Side-chain changes in a minibinder against a Streptomyces HhH-GPD protein

The target was an HhH-GPD domain-containing protein from Streptomyces, and the sequence shown may be a single domain of it.

Target sequence: MANPWLWDAITTAILRQVVRADQARKLYRAWCRAFGTDVDGPFGELAVAPTHTEVLTLADEEFAGVGAKFHHTALHAAATHYQQHHSTWERMDAAHLVTALTGIPRIGPWTAAAAAADFTGDFSIYPHDDLSVRTWAAQIAPAHPWPDKKDKAFGPLWTGWAGTDRTALHTLTLSTLTWGSHAR

Starting minibinder sequence: DHMVRLMMKFAKENPGNPQIKIPQLEILLNIANLYIKKYEEEGDPEKLETIKQFKELAKLLKKQIKKKQ

Backbone model:
Amino acid sequence: MANPWLWDAITTAILRQVVRADQARKLYRAWCRAFGTDVDGPFGELAVAPTHTEVLTLADEEFAGVGAKFHHTALHAAATHYQQHHSTWERMDAAHLVTALTGIPRIGPWTAAAAAADFTGDFSIYPHDDLSVRTWAAQIAPAHPWPDKKDKAFGPLWTGWAGTDRTALHTLTLSTLTWGSHAR
Amino acid sequence: DHMVRLMMKFAKENPGNPQIKIPQLEILLNIANLYIKKYEEEGDPEKLETIKQFKELAKLLKKQIKKKQ
């Protein structure tokens, strides 16, 4: 279930920074409605995200107007780097893409890994300490003795169950997140 | 639909894999059972084949867990 559009994957990952998932979804929709393009889809009109070149034309107050003031620097830096590198990035495997995206100002390893997993469809490199993974895992298996959230032990525990098998880690992580998207 | 095919492929391609721990298999089994419950409660006739596939998946996962115990 890979996102075919790398820029959309990067946009989505950036807009998830420092906000809860429900707030990120609202912000993404506002972002697309304000600056994106309406297209006809099989289920009615859709607003697709603005392209990187469209983002580079936005004034500072337009970011603040949709509640993306905090994300402005990261989005602008990402658009600038994407303009220069997107064709190379689109050919990278997930691990190399994570490294490349981490080089963007204000993009840390978690944001880079989330975007790379979304674009490549390889969830073995997804940031397994992401709150969503832990939240759904605990609801799926409430009897399991999950570590305290503050111990930062969830990620090593989760990845350790798959050993060195990247396909097993991918399957575990993607199935957990996909269940969560249905269970709302 | 895509999820049950992914999980089934994993289960069929990894019988007895010593690197995979029982808690991982238990998570996947719990997910399969949750989808079965959800779709049976919804009663959508378009999901009958998907339910059958999740039931087969659950059977395979239980067998793998038993082999590791």

All structures and binding effects described here were computed rather than measured.

The first design applied L34F to the starting sequence, the initial parent, and was predicted to disfavor binding strongly. Leu34, in the binder's second helix, had rested against the target's Ile140 and Trp179. With phenylalanine there, the binder could no longer be placed reliably on the target. Both residues are hydrophobic, so the likely difficulty was shape: a rigid aromatic ring may not fit where the smaller leucine did.

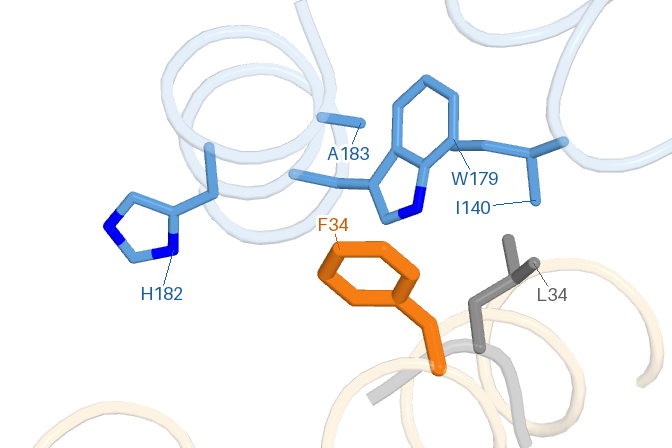
The binder's L34F mutation near target Ile140, Trp179, His182 and Ala183, with the old side chain in gray, the new one in orange and target residues in blue. In every panel, a dashed line is a polar contact in that particular model; a bond that most other predictions lack is treated as absent in the text.

Under P23N/N30E, the predicted affinity fell sharply. Both positions lie in the second helix, where Pro23 had lain against the target's Trp161, and Asn30 had touched the target's Ile140 and hydrogen-bonded to its backbone. The variant had no dependable bound arrangement. Asparagine lacks proline's nonpolar ring, and glutamate, unlike asparagine, cannot normally donate a side-chain hydrogen bond to a backbone carbonyl. Either change could have been responsible.

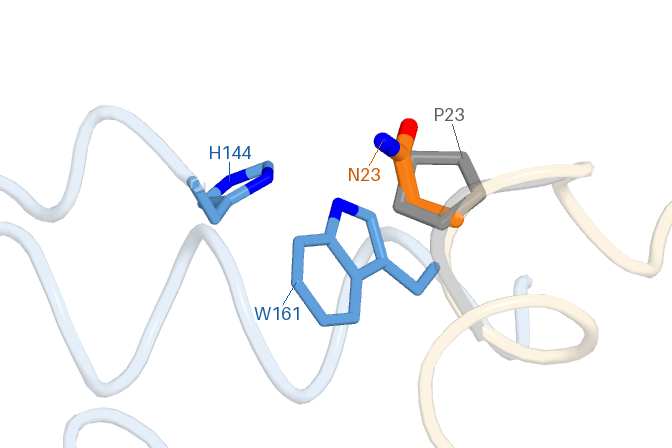
The binder's P23N mutation, shown with target His144 and Trp161.

The L34I variant was also dropped, as it was predicted to bind far worse than the parent. No reliable complex formed to replace the one in which Leu34 met the target's Ile140 and Trp179. Isoleucine is the same size as leucine but branches next to the backbone, which redistributes its bulk and suits a helix less well. Together with L34F, this suggested that the position required leucine's particular shape.

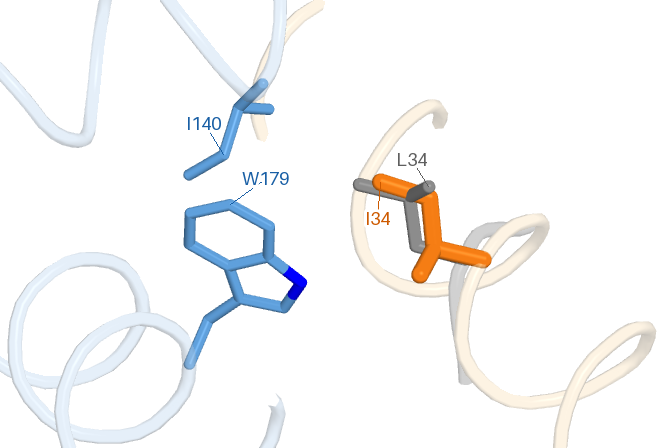
The binder's L34I mutation, shown with target Ile140 and Trp179.

P23F/I27M, in the binder's second helix, strongly disfavored binding in the model. In the parent, Pro23 touched the target's Trp161, while Ile27, a turn further on, met Trp146, Trp161 and Leu172. The mutations put a large ring in place of a compact one and a flexible chain in place of a branched one. The resulting binding mode was too uncertain to interpret, and this design alone could not apportion the loss.

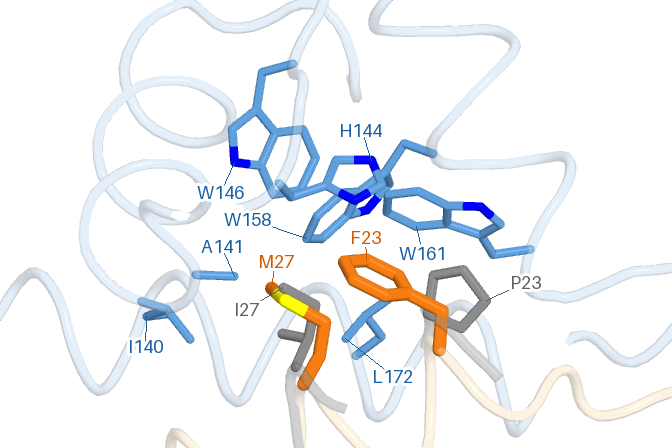
The binder's P23F and I27M mutations, shown with target residues including Trp146, Trp158, Trp161 and Leu172.

Applied to the same parent, F10Q/L34V was predicted to weaken binding greatly, and it too gave no trustworthy complex. Phe10, in the binder's first helix, had covered the target's Ala168 and Thr171, a small surface for which a polar glutamine may be a poor partner. Valine at position 34 is shorter than leucine and branches like isoleucine, so it plausibly fitted poorly against the target's Ile140 and Trp179. The two effects were not separated.

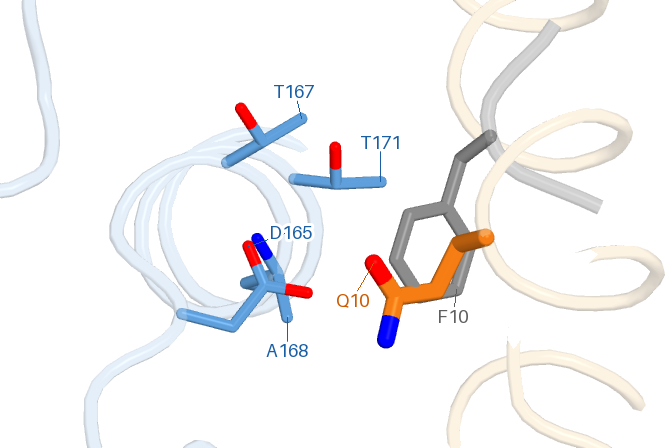
The binder's F10Q mutation, shown with target Asp165, Thr167, Ala168 and Thr171.

Under I20L, the computed affinity moved clearly downward. Ile20, in the loop between the binder's first two helices, had touched the target's Ala168, whereas Leu20 made no consistent contact. Its neighbors suffered as well: Gln19 lost hydrogen bonds to the target's Thr164 and the backbone of Asp165, and Lys21 lost its backbone-to-backbone hydrogen bond with Trp161. New contacts, from the binder's Phe10, Gln24 and Tyr35 to the target's Thr167, Trp161 and Ala183 respectively, did not compensate. Isoleucine may have held the loop in a shape suited to hydrogen bonding.

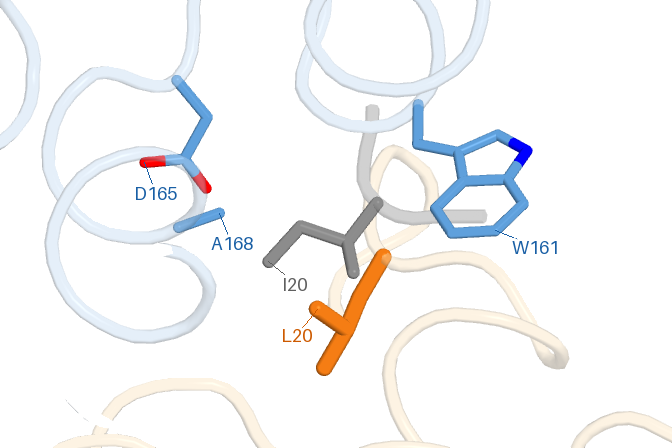
The binder's I20L mutation, shown with target Trp161, Asp165 and Ala168.

The I27M variant was predicted to bind better and became the new parent. Met27 retained isoleucine's contacts with the target's Trp146, Trp161 and Leu172 and reached further, to Ala137, Ile140 and Trp158, although the binder's Leu28 lost touch with Leu172. Methionine's long, unbranched side chain and polarizable sulfur probably suited this tryptophan-rich pocket. Since I27M was favorable alone, the earlier loss with P23F/I27M pointed to the phenylalanine at position 23.

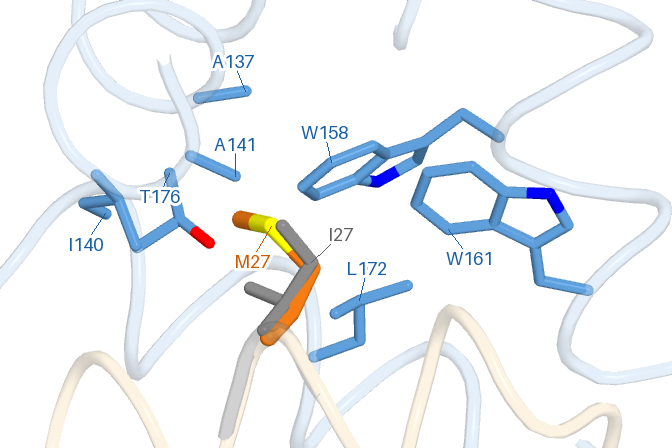
The binder's I27M mutation, shown with target residues including Ala137, Ile140, Trp158, Trp161 and Leu172.

Introducing H2F/Q24L favored predicted binding, and both mutations were carried forward with I27M. Near the start of the first helix, His2 had made no lasting contact, but Phe2 settled against the target's Leu174. In the second helix, Leu24 gave up glutamine's hydrogen bond to the backbone of the target's Ala168, kept the contacts with Ala168 and Leu172, and added Trp161 and Ala162.

Elsewhere, the binder's Ile20 gained the target's Asp165, Leu28 regained Leu172, and Tyr35 exchanged its contact and hydrogen bond with His182 for a contact with Ala183. The binder's Met3 no longer met Leu174. Additional nonpolar coverage seems to have outweighed the lost hydrogen bonds, though neither mutation could be credited individually.

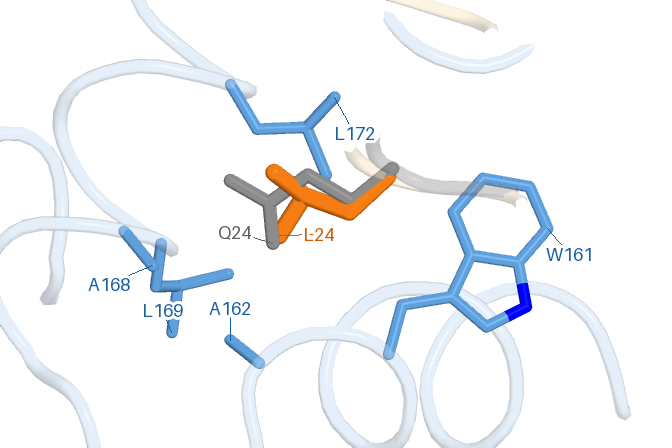
The binder's Q24L mutation, shown with target residues including Trp161, Ala162, Ala168 and Leu172.

Applied to this new parent, M3I was essentially neutral for predicted binding and was not retained. Ile3, in the first helix, kept methionine's contacts with the target's Ser175 and Thr178 and added Leu174. The binder's Lys38 gained a contact with the target's Trp179, while Tyr35 lost Ala183. One hydrophobic side chain apparently served about as well as another here.

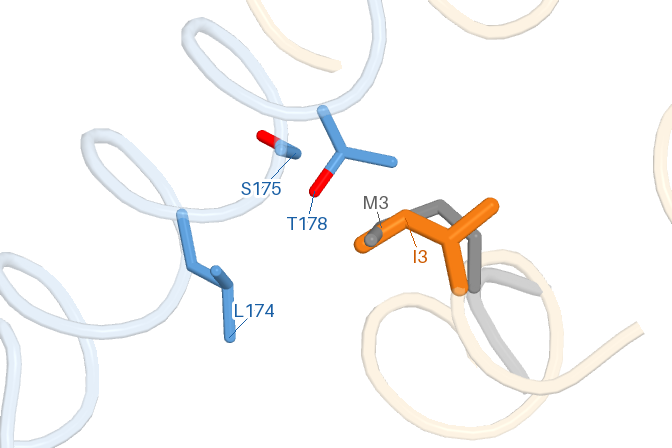
The binder's M3I mutation, shown with target Leu174, Ser175 and Thr178.

Under L6V/M7L, the modelled affinity hardly moved, and the parent stood. Leu6 and Met7, in the first helix, had met the target's Leu174 and Ser175 respectively. The shorter Val6 made no persistent contact, and Leu7 only grazed Thr171 and Ser175. That this looser fit cost so little suggested that the original contacts were modest contributors.

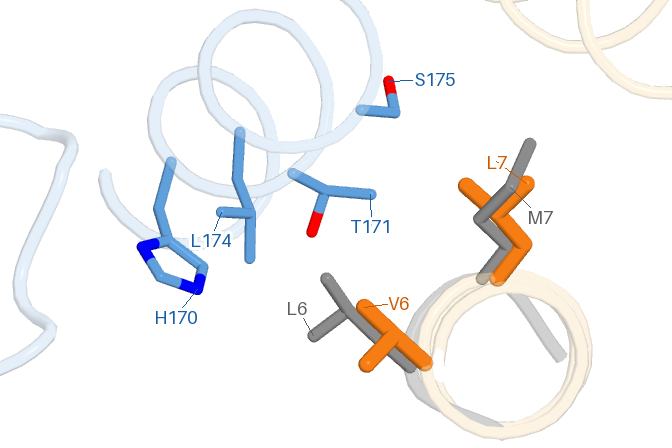
The binder's L6V and M7L mutations, shown with target His170, Thr171, Leu174 and Ser175.

The M7N/K21Y variant was set aside, with far weaker predicted binding and no reliable placement on the target. Met7 had touched the target's Ser175, and the loop residue Lys21 had both leaned on Trp161 and shared a backbone hydrogen bond with it. Asparagine, being polar and poor at forming helices, might have unsettled the first helix. Tyrosine could in principle make the same backbone bond, but its ring might have displaced the loop. The cause remained unresolved.

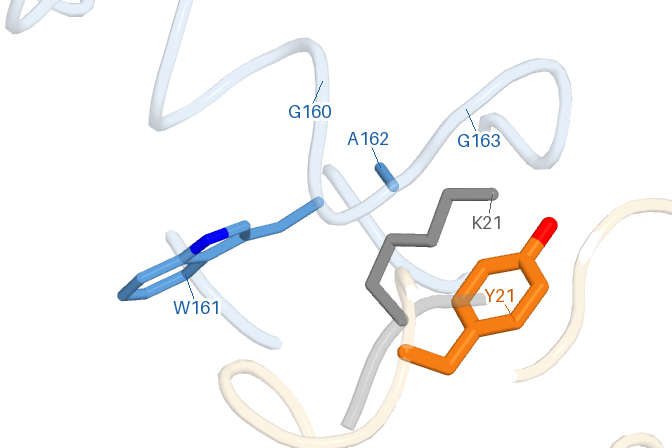
The binder's K21Y mutation, shown with target Gly160, Trp161, Ala162 and Gly163.

F10G/I20F had a strongly unfavorable influence on computed binding and was not kept. Phe10 had spanned the target's Thr167, Ala168 and Thr171, whereas Gly10 merely brushed Thr171. Phe20 still met the target's Ala168 but lacked isoleucine's contact with Asp165. Further away, the binder's Tyr35 and Lys38 left the target's Ala183, the former hydrogen-bonding to His182 and the latter touching Trp179. Glycine probably left a gap and loosened the helix, but a contribution from position 20 was also plausible, given the result with I20L.

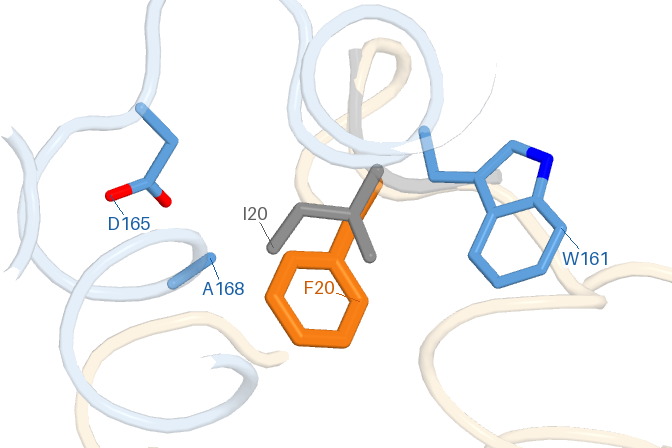
The binder's I20F mutation, shown with target Trp161, Asp165 and Ala168.

Applied to the parent, D1S/Y35L favored predicted binding, and both mutations were adopted. Neither aspartate nor serine at the binder's N-terminus made steady contact with the target. Leu35, in the second helix, touched the target's Trp179 and Ala183, just as tyrosine had. The differences lay elsewhere: the binder's Met3 and Ile31 both gained Trp179, while Met3 lost Ser175 and Lys38 lost Ala183. The smaller leucine may have let its neighbors close around the tryptophan, although an effect of removing the negative charge at position 1 could not be excluded.

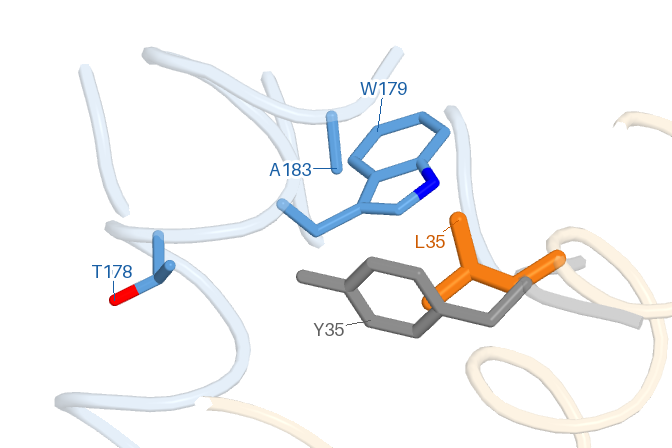
The binder's Y35L mutation, shown with target Thr178, Trp179 and Ala183.

Under M3L, the predicted affinity stayed about level with that of the updated parent, which was retained. Leu3 preserved methionine's contacts with the target's Thr178 and Trp179 and added Ser175. The binder's Leu6, Gln19 and Asn30 also gained contacts, with the target's Ser175, Thr164 and Ile140 respectively. As with M3I, additional contacts brought no evident benefit, consistent with a position tolerant of different aliphatic shapes.

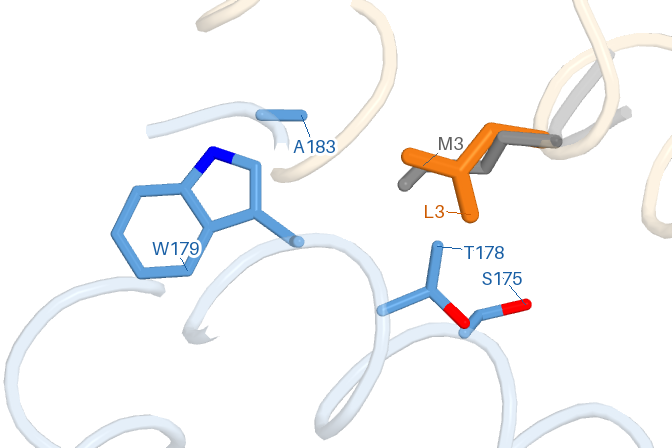
The binder's M3L mutation, shown with target Ser175, Thr178, Trp179 and Ala183.

The L6E/F10Y variant showed no appreciable gain or loss in predicted binding and was not carried forward. Where Leu6 had rested on the target's Leu174, Glu6 only skimmed His170, Thr171 and Leu174. Tyr10 covered Thr167, Ala168 and Thr171 as phenylalanine had, and the binder's Gln19 gained a contact with Thr164. Unless opposing effects cancelled, position 6 was peripheral enough to accept a charge, and position 10 accepted a hydroxyl when its ring was preserved.

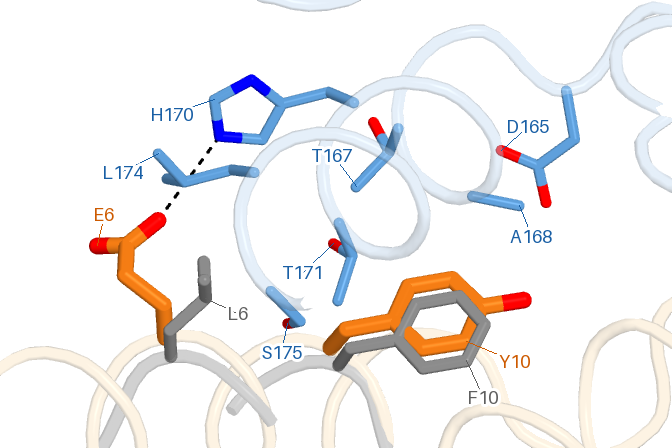
The binder's L6E and F10Y mutations, shown with target residues including Thr167, Ala168, His170, Thr171 and Leu174.

The best design overall combined D1S/H2F/Q24L/I27M/Y35L. It was predicted to bind far better than the starting minibinder, with a confidently modelled interface.

Final minibinder sequence: SFMVRLMMKFAKENPGNPQIKIPLLEMLLNIANLLIKKYEEEGDPEKLETIKQFKELAKLLKKQIKKKQ

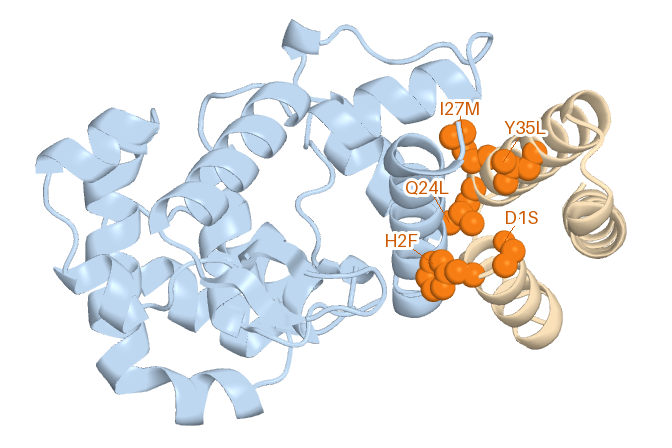
The whole final complex, with the target in pale blue, the binder in pale orange and the side chains that differ from the start as orange spheres.

For this target, the predictions favored a closely fitted hydrophobic face on the binder's second helix. Its best-supported features were a flexible methionine at position 27, in the pocket lined by the target's Trp146, Trp158 and Trp161, and leucine at 34, against Ile140 and Trp179. The binder's Leu24 near the target's Trp161 and Leu172, and Leu35 beside Trp179, were also favored, though each arrived with another mutation. On the first helix, the favored designs had an aromatic ring at position 10 over the target's Thr167, Ala168 and Thr171, and Phe2 against Leu174 and Thr178. Positions 3 and 6 were more permissive, and 7 tolerated leucine alongside L6V.

The predictions also favored preserving the binder's Ile20 and the surrounding loop, where Asn17, Gln19 and Lys21 hydrogen-bonded to the target's Asp165, Thr164 and Trp161 respectively. Pro23 against the target's Trp161, and Asn30 with its bond to the Ile140 backbone, were likewise best left in place. The changes to avoid were aromatic or beta-branched residues at 34, leucine at 20 and phenylalanine at 23. On the weaker evidence of paired mutations, so were loss of the ring at 10, phenylalanine at 20, asparagine at 7 or 23, tyrosine at 21 and glutamate at 30.